The target is a transglycosylase SLT domain-containing protein from Alphaproteobacteria.

Target sequence: MPVYLLRWGALALALFTVGCGSSDRMPRNTEDICAIYQDNPHWRRAVAQARDKWGAPEEVKMAIIWRESSFRAEARPPRTYTPGIPTGRVSSAYGYSQAIDGTWDWYEKDTGHSGDRDEFEDAIDFVGWYMAKTRRANGVAMNDAYNQYLNYHEGHAGYRRGDWRNKAWLMRAAAQVQAQADRYRLQASRCRA

Starting minibinder: MASSDDSEDEAEEALRRLFWAANDAEQRGDEELERLIFAAIMTLRSKVGLSDEEFLDFVRSTQ

This is the structural model for those sequences.
């Protein structure tokens, strides 16, 4: 009876489910880019690599991540409820970049790169790629965090339609992203470690 | 126009903090706390006057 051979095969497969927990830490002070890098030193190299690849400044990419997820690897839109029962989420946004499924698929197809939205190196590369697309599509300068964020939220066609001019909260958010990029830029010139 | 009222900035920041608290409760598997935080989100949204369309757009991410 060959029953023992089938059981041994099943046991071998179970041993491959030990996942590596991420060694990345939730930054304790997201208002200070140097403190962010002290919590995760390898993030600075990932940010520099995405900058070199896409022409996307360190401070703009980091300010977008700051706004989208506050550096939470597994960030999702909150679940909604109808009398005590979860009813789903408003979008498929996930991870550091809050990229939705369709935009992440576009990134992977366009670049040929397979990545994960909860891996910082992949998320920061995605942000840089999207910023380069924004410059190509709508002529937005790479250091123009305000308009880069408007494109990021609305998409390239949505930015051109101009509906964002009627969204006071979105214009405030874009101003916050610009202000944070400016803060990060000044701080980054002064990091010691 | 890109400038904003500091009071509105503070209310929108409070909404974002509640979003992250709901995320944390979900990751811990604390569904009761998650439901209570969602109720708080809806209460704060109502107090700051966000319409349903504005709220959905506020929580929407990239294309």
């Amino acid at each position: 009876m060959p029953v023992y051979l089938l059981r041994w095969g099943a046991l071998a497969l179970a041993l491959f489910t030990v996942g590596c927990g991420s060694s990345d830490r939730m930054p304790r002070n997201t208002e200070d880019i140097c403190a962010i890098y002290q919590d995760n030193p390898h993030w600075r190299r990932a940010v520099a690599q995405a900058r070199d690849k896409w022409g996307a400044p360190e401070e703009v990419k980091m300010a977008i991540i700051w706004r989208e997820s506050s550096f939470r690897a597994e960030a999702r839109p909150p679940r909604t409820y109808t009398p005590g029962i979860p009813t789903g989420r408003v979008s498929s946004a996930y991870g550091y970049s809050q990229a939705i499924d369709g935009t992440w698929d576009w990134y992977e197809k366009d670049t040929g790169h397979s990545g994960d939205r909860d891996e910082f190196e992949d998320a920061i590369d995605f942000v840089g790629w999207y910023m380069a697309k924004t410059r190509r599509a709508n002529g937005v300068a790479m250091n123009d965090a305000y308009n880069q964020y408007l494109n990021y939220h609305e998409g390239h066609a949505g930015y051109r339609r101009g509906d964002w001019r009627n969204k006071a909260w979105l214009m405030r958010a874009a101003a916050q992203v610009q202000a944070q990029a400016d803060r990060y830029r000044l701080q980054a010139s002064r990091c010691r470690a | 126009m890109a400038s904003s009222d500091d009071s509105e900035d503070e209310a929108e920041e409070a909404l974002r903090r509640l979003f992250w608290a709901a995320n944390d409760a979900e990751q811990r598997g604390d569904e009761e706390l998650e439901r209570l935080i969602f109720a708080a989100i809806m209460t704060l949204r109502s107090k700051v006057g966000l319409s349903d369309e504005e709220f959905l757009d506020f929580v929407r991410s990239t294309q």

All structures and binding effects here are model predictions, and experiments might show otherwise.

The first mutant combines F19L in helix 1, R35E in helix 2 and Q63L at the C-terminus, and it ranks far worse than the start. In the starting binder, Phe19 rests on the target's Pro78, Arg35 lies against its Tyr81 and Gly84, and Gln63 reaches its Thr103, Glu154 and Gly155. The mutant cannot be placed reliably on the target, and no single edit can be blamed. The start remains the reference, the best design so far, on which new edits are made.

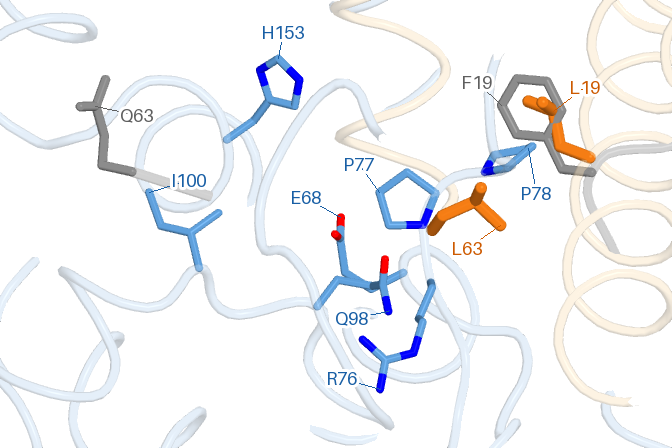
Q63L and F19L, laid onto the starting pose near target Pro78, Gln98 and His153, with old side chains gray, new ones orange and target residues blue. In every panel, a dashed line is a polar contact in that particular model; the description keeps to bonds found in a majority of the models.

With W20F in helix 1, R60K in helix 3 and T62P in the tail, computed binding goes up. Phe20 covers the target's Glu68, Ser69, Ser70 and Arg72 as tryptophan does, but gives up Ala75 and a hydrogen bond to Ser70. The binder's Arg60 pairs with target Glu154 close to the like-charged Lys167, whereas Lys60 pairs with target Glu68 and leans on Ala93 and Gln98. Binder position 62 shifts from target Tyr152 to Ile100. Relief of charge repulsion and a stiffer tail may both help, though the effects cannot be separated. All three edits enter the reference.

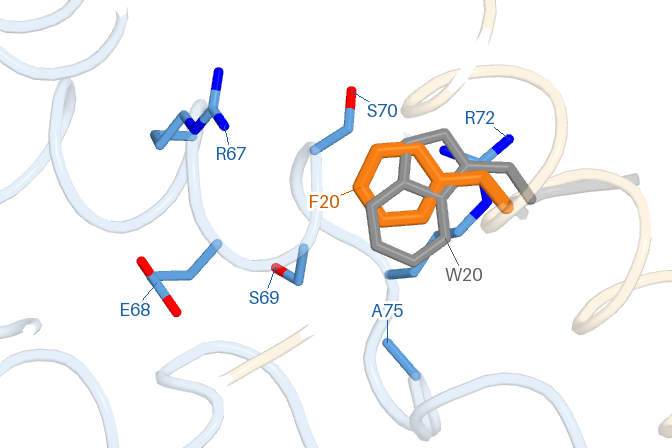
W20F beside target Glu68, Ser69, Ser70 and Arg72.

Q63E, at the end of the tail, is predicted to diminish binding. The reference's glutamine hydrogen-bonds to the backbone of target Ile100 and lies against Thr103 and Tyr130, while the glutamate makes only a hydrogen bond from its backbone to Thr103. A carboxylate cannot donate hydrogen bonds as an amide can, and its charge may be unwelcome near the target's Glu154. The edit is dropped.

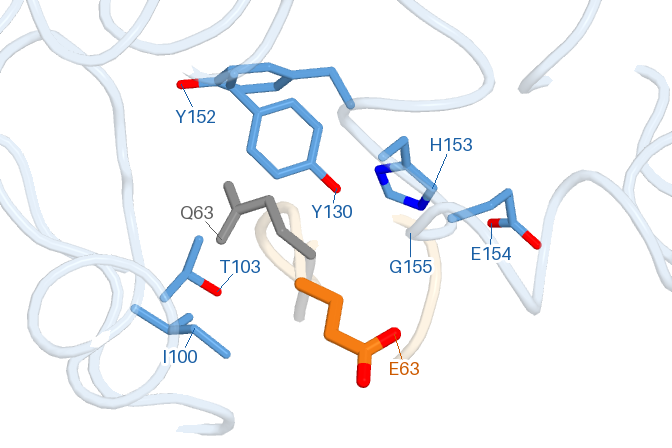
Q63E among target Ile100, Thr103, Tyr130 and Glu154.

The helix 1 mutant E26W ranks worse than the reference. The binder's Glu26 forms salt bridges with the target's Arg79 and Arg89. Tryptophan can stack against arginine but cannot balance its charge, which probably explains the decline, although the mutant gives no dependable pose to inspect. Glu26 stays.

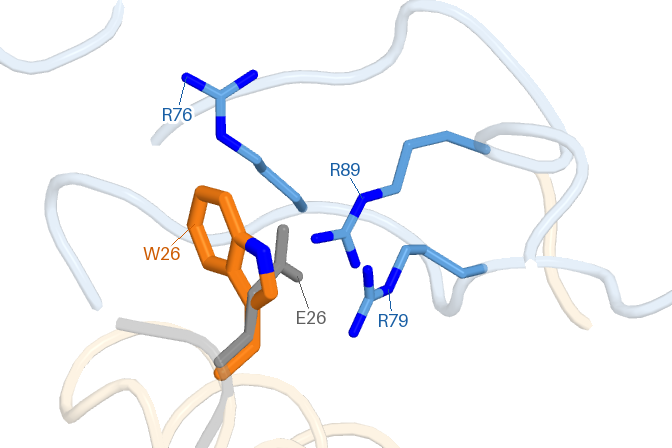
E26W near target Arg76, Arg79 and Arg89.

When D57L is made in helix 3, computed binding goes down. The binder's Asp57 forms a salt bridge with target Lys167, touches Trp169 and hydrogen-bonds through its backbone to His153. Leucine retains only the Trp169 contact. It also removes a repulsion with the target's Glu154, but the lost polar interactions appear to matter more, and the aspartate is kept.

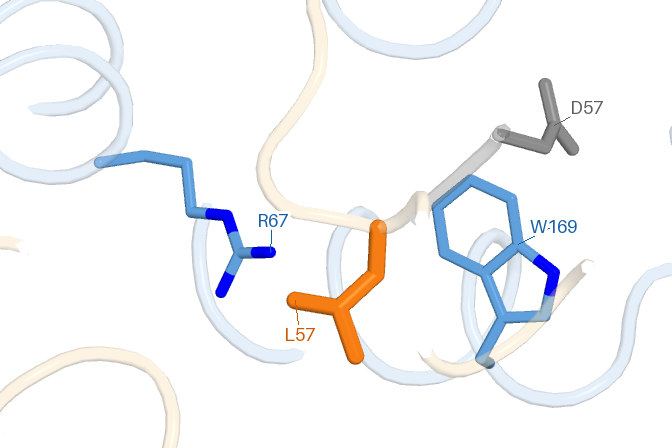
D57L near target Arg67 and Trp169, with the old binder laid onto the new pose.

S61T, in the tail, leaves computed binding about unchanged. The binder's Ser61 touches target His153, while threonine settles against Ala93 and Gln98 and hydrogen-bonds to the latter's backbone. Meanwhile the binder's Gln63 lets go of target Ile100, Thr103 and Tyr130. The tail seems to exchange one arrangement for another of similar worth, and the reference stands.

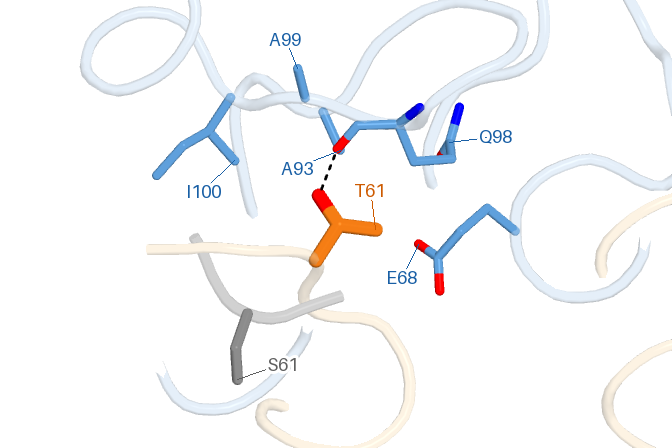
S61T near target Ala93 and Gln98, with the old binder laid onto the new pose.

A mutant carrying R35H in helix 2 with F58Y and K60V in helix 3 ranks worse. His35 loses the arginine's hold on target Tyr81 and Gly84, while Tyr58 still meets target Trp169. Val60 touches the target's Ser91 in place of the lysine's contacts with Glu68, Ala93 and Gln98. Shortening the two long, basic side chains is a plausible cause, but the tyrosine cannot be cleared. None of the edits is retained.

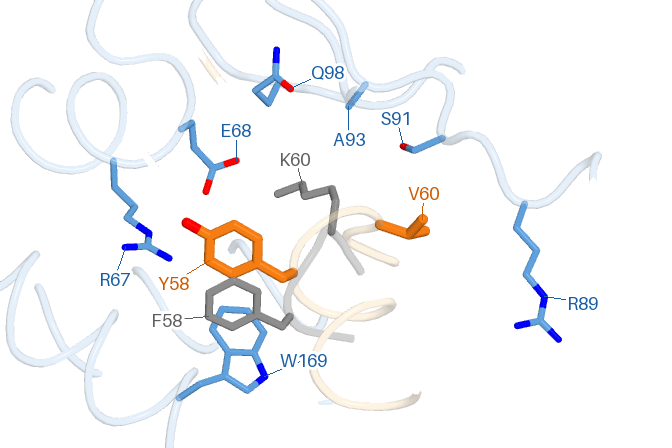
K60V and F58Y with target Glu68, Ser91, Gln98 and Trp169.

E26K reverses a charge on helix 1 and is predicted to diminish binding sharply. No trustworthy pose emerges, but the edit puts a cation where glutamate bridges the target's Arg79 and Arg89. Neutral tryptophan costs something here and positive lysine costs more, as expected if these arginines call for an acidic partner. The reference keeps its glutamate.

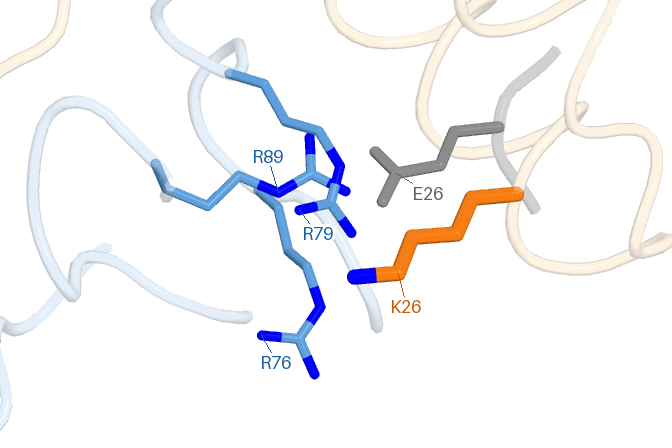
E26K near target Arg76, Arg79 and Arg89.

Together, E8A in helix 1 and V59A in helix 3 are predicted to boost binding. Ala8 still touches the target's Arg172 but gives up the glutamate's salt bridge. Ala59 only grazes target Pro77 and Val90, where valine sits against Val90. These reduced contacts do not explain the gain, though alanine's strong preference for helices may contribute. Both edits are carried into the reference.

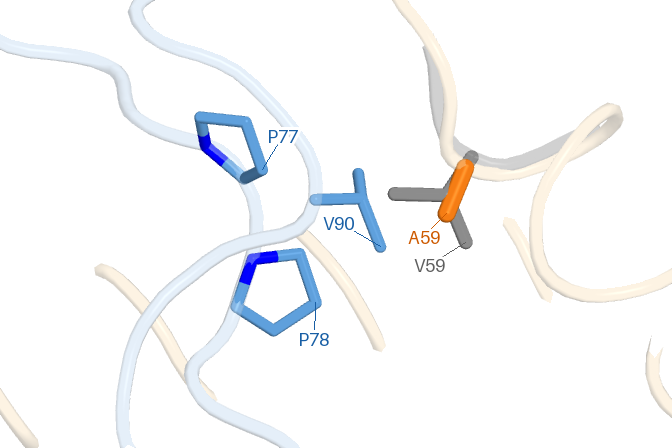
V59A beside target Pro77, Pro78 and Val90.

With N23Q, E34D and F55H, one in each helix, computed binding goes down steeply. The reference's Asn23 fits against target Ala75 and hydrogen-bonds to the backbone of Arg76, its Glu34 pairs with target Arg79, and its Phe55 has no lasting contact with the target. The mutant's placement is uncertain. Altered side-chain lengths could spoil the polar contacts, or histidine could disturb the binder's own packing. All three edits are set aside.

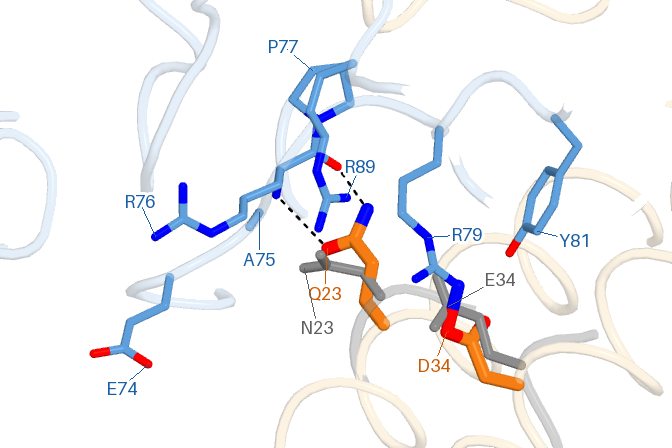
N23Q and E34D near target Ala75, Arg76, Arg79 and Tyr81.

E12S in helix 1, joined by P62S and Q63H in the tail, ranks worse. The binder's Glu12 lies on target Trp169 and pairs with Arg172, and serine reaches neither. The tail gains hydrogen bonds, from Ser62 to target Glu68 and from His63 to the backbone of target Tyr152 and His153. These apparently fail to offset what is lost, perhaps the glutamate's reach or the proline's rigidity, and the reference is unchanged.

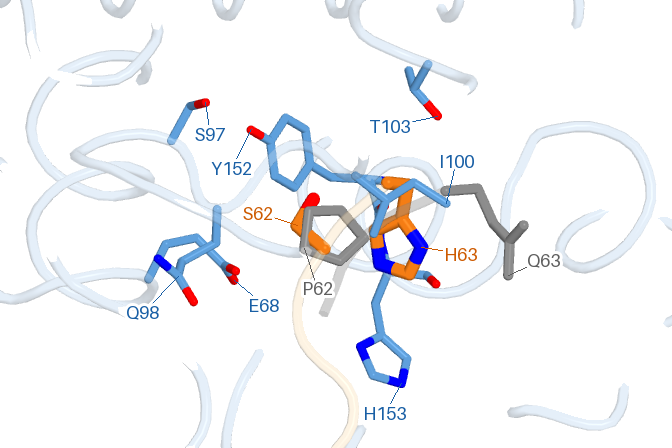
Q63H and P62S among target Glu68, Thr103, Tyr152 and His153.

The single edit E12L ranks about level with the reference. Leucine forfeits the salt bridge but lies against both Trp169 and Arg172 of the target, and elsewhere the binder's Glu31 picks up target Arg79. This suggests that a side chain large enough to cover the patch can serve at position 12 without a charge. With no clear gain, Glu12 stays.

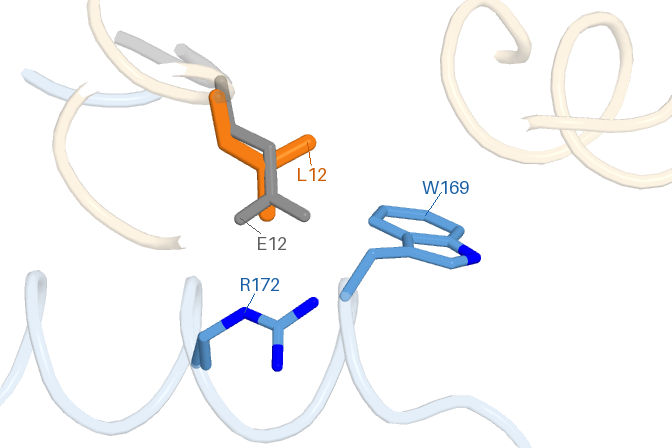
E12L against target Trp169 and Arg172.

Combining A8V and D9K in helix 1 with F58L in helix 3 is predicted to diminish binding. Val8 merely skims the target's Arg172, Lys9 remains at the fringe near target Gln176, and Leu58 keeps the contact with target Trp169. A positive charge near the arginine or the loss of an aromatic partner for the tryptophan could be responsible, but the contacts do not decide between them. The mutant is discarded.

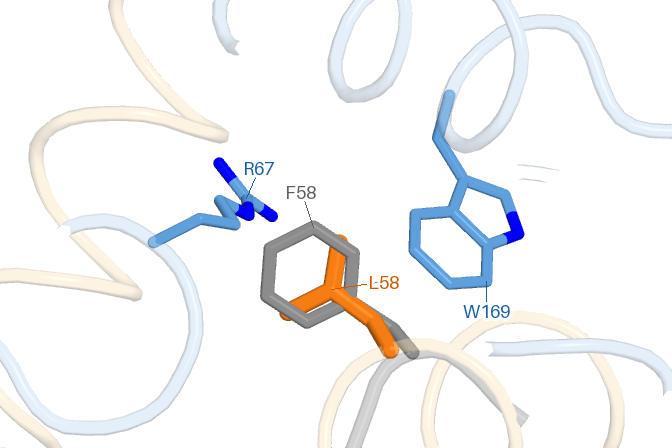
F58L beside target Arg67 and Trp169.

D5F, near the start of helix 1, makes little difference to computed binding. The binder's Asp5 only brushes target Arg172, and phenylalanine finds no stable partner. The position seems too peripheral for added hydrophobic surface to help, and the edit is not adopted.

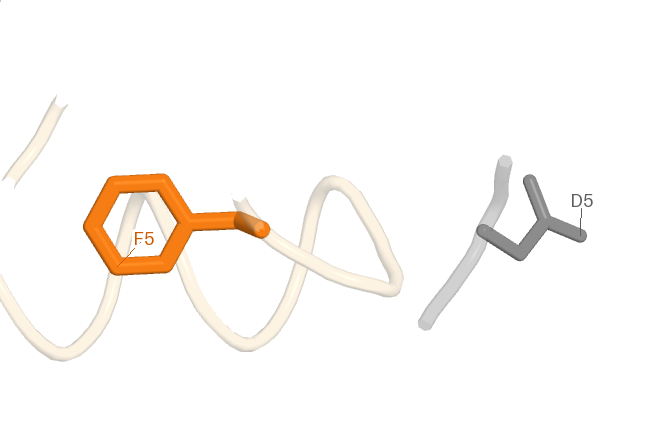
D5F, with the old binder laid onto the new pose and no target residue close enough to draw.

The helix 1 mutant E13H, R16V and E26D ranks far worse. The binder's Arg16 hydrogen-bonds to the backbone of target Trp66 and Arg67, despite the latter's like charge, and valine can make neither bond. His13 comes to rest on target Gln176, while Asp26 preserves the salt bridges to target Arg79 and Arg89. Losing Arg16 is therefore the likeliest cause, although no mutant isolates it. The reference stands.

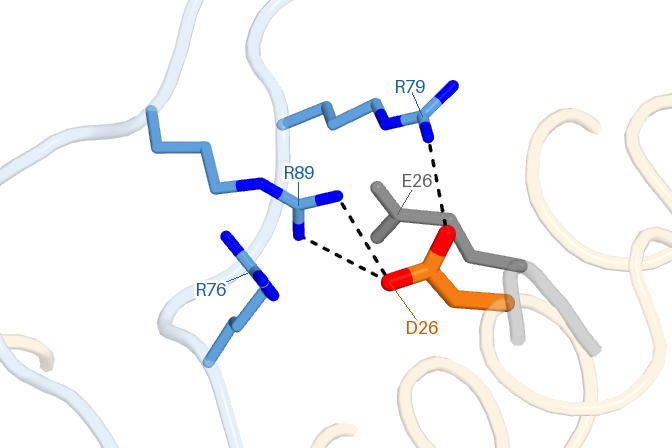
E26D near target Arg76, Arg79 and Arg89.

For D52E with F58A, both in helix 3, computed binding goes down by a wide margin. The reference's Asp52 makes no consistent contact with the target, whereas its Phe58 lies against target Trp169. Removing that ring probably leaves a gap at the interface or within the binder, but there is no reliable pose to confirm this. Neither edit is kept.

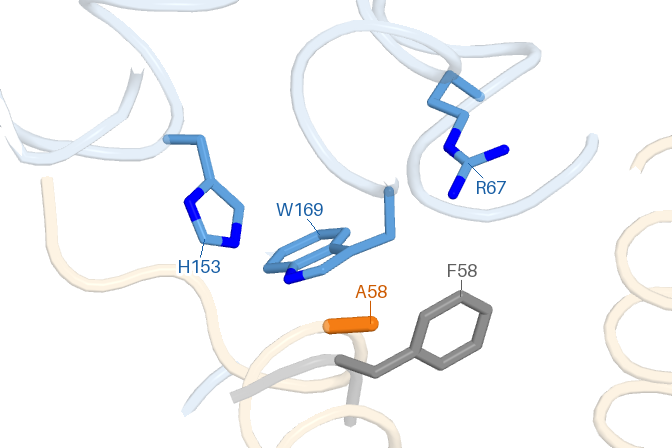
F58A near target Arg67, His153 and Trp169.

Pairing F58R in helix 3 with P62L in the tail gives a mutant that ranks worse. Arg58 still lies on the target's Trp169 but brings positive charge close to its Arg172. Leu62 trades the proline's contacts with target Gln98 and Tyr152 for Glu154 and a backbone hydrogen bond with His153. Repulsion and a looser tail could each contribute, and both edits are dropped.

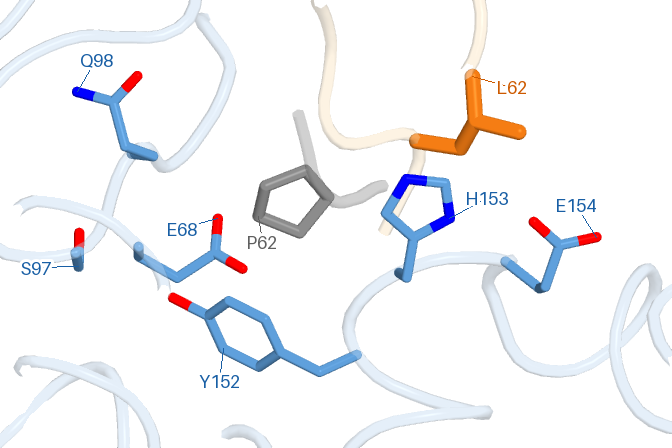
P62L among target Gln98, Tyr152, His153 and Glu154.

S61G, just after helix 3, is predicted to boost binding greatly. The reference's serine touches target Ala93, while glycine hydrogen-bonds through its backbone to target His153. Other contacts appear too, with the binder's Ala22, Glu54 and Lys60 meeting the target's Pro78, Trp169 and Val90, respectively. Since threonine here changes little, the benefit probably comes from glycine's small size or its access to backbone angles that serine and threonine resist. The edit joins the reference.

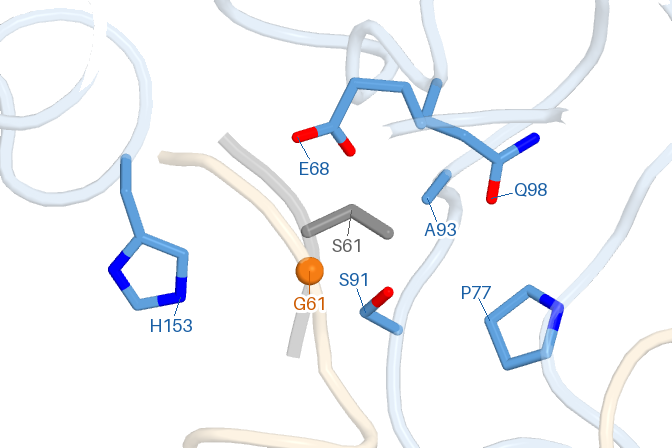
S61G near target Ala93, Gln98 and His153.

The best design overall carries E8A, W20F, V59A, R60K, S61G and T62P. It ranks far better than the start, and its interface is predicted with confidence.

Final minibinder: MASSDDSADEAEEALRRLFFAANDAEQRGDEELERLIFAAIMTLRSKVGLSDEEFLDFAKGPQ

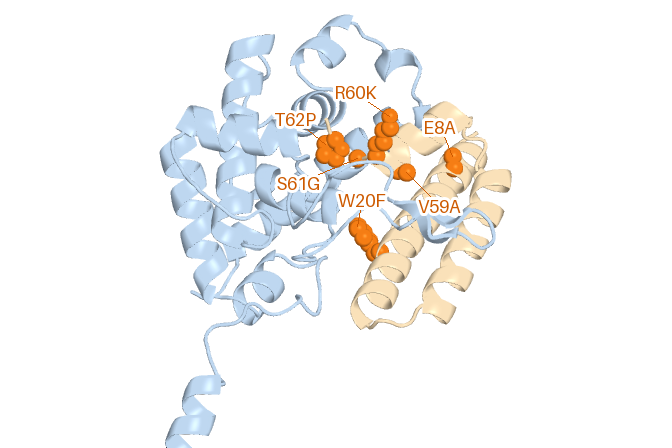
The whole final complex, with the target pale blue, the binder pale orange and side chains that differ from the start as orange spheres.

The predictions favor a binder that meets this target's basic residues with acids. Binder Glu26 has the clearest support, facing target Arg79 and Arg89, along with binder Asp57 facing target Lys167. The binder's Asp24 and Glu34 add modelled salt bridges to target Arg72 and Arg79. Charge appears less important around target Arg172, where the binder accepts alanine at position 8 and leucine at 12.

Aromatic side chains supply much of the packing, with binder Phe19 on target Pro78, Phe20 along the target's Glu68 to Arg72 stretch, Phe38 on its Tyr81 and Phe58 on its Trp169. The binder's Arg16 and Asn23 supply hydrogen bonds to the target's backbone. Support for these positions comes from modelled contacts and combined edits, so their individual weight is uncertain.

At the binder's C-terminal end, the predictions strongly favor glycine at 61, in the company of Ala59, Lys60, Pro62 and a neutral Gln63. They argue against a basic or bulky neutral residue at 26, leucine at 57 and glutamate at 63, and more tentatively against shortening Arg16 or replacing Phe58.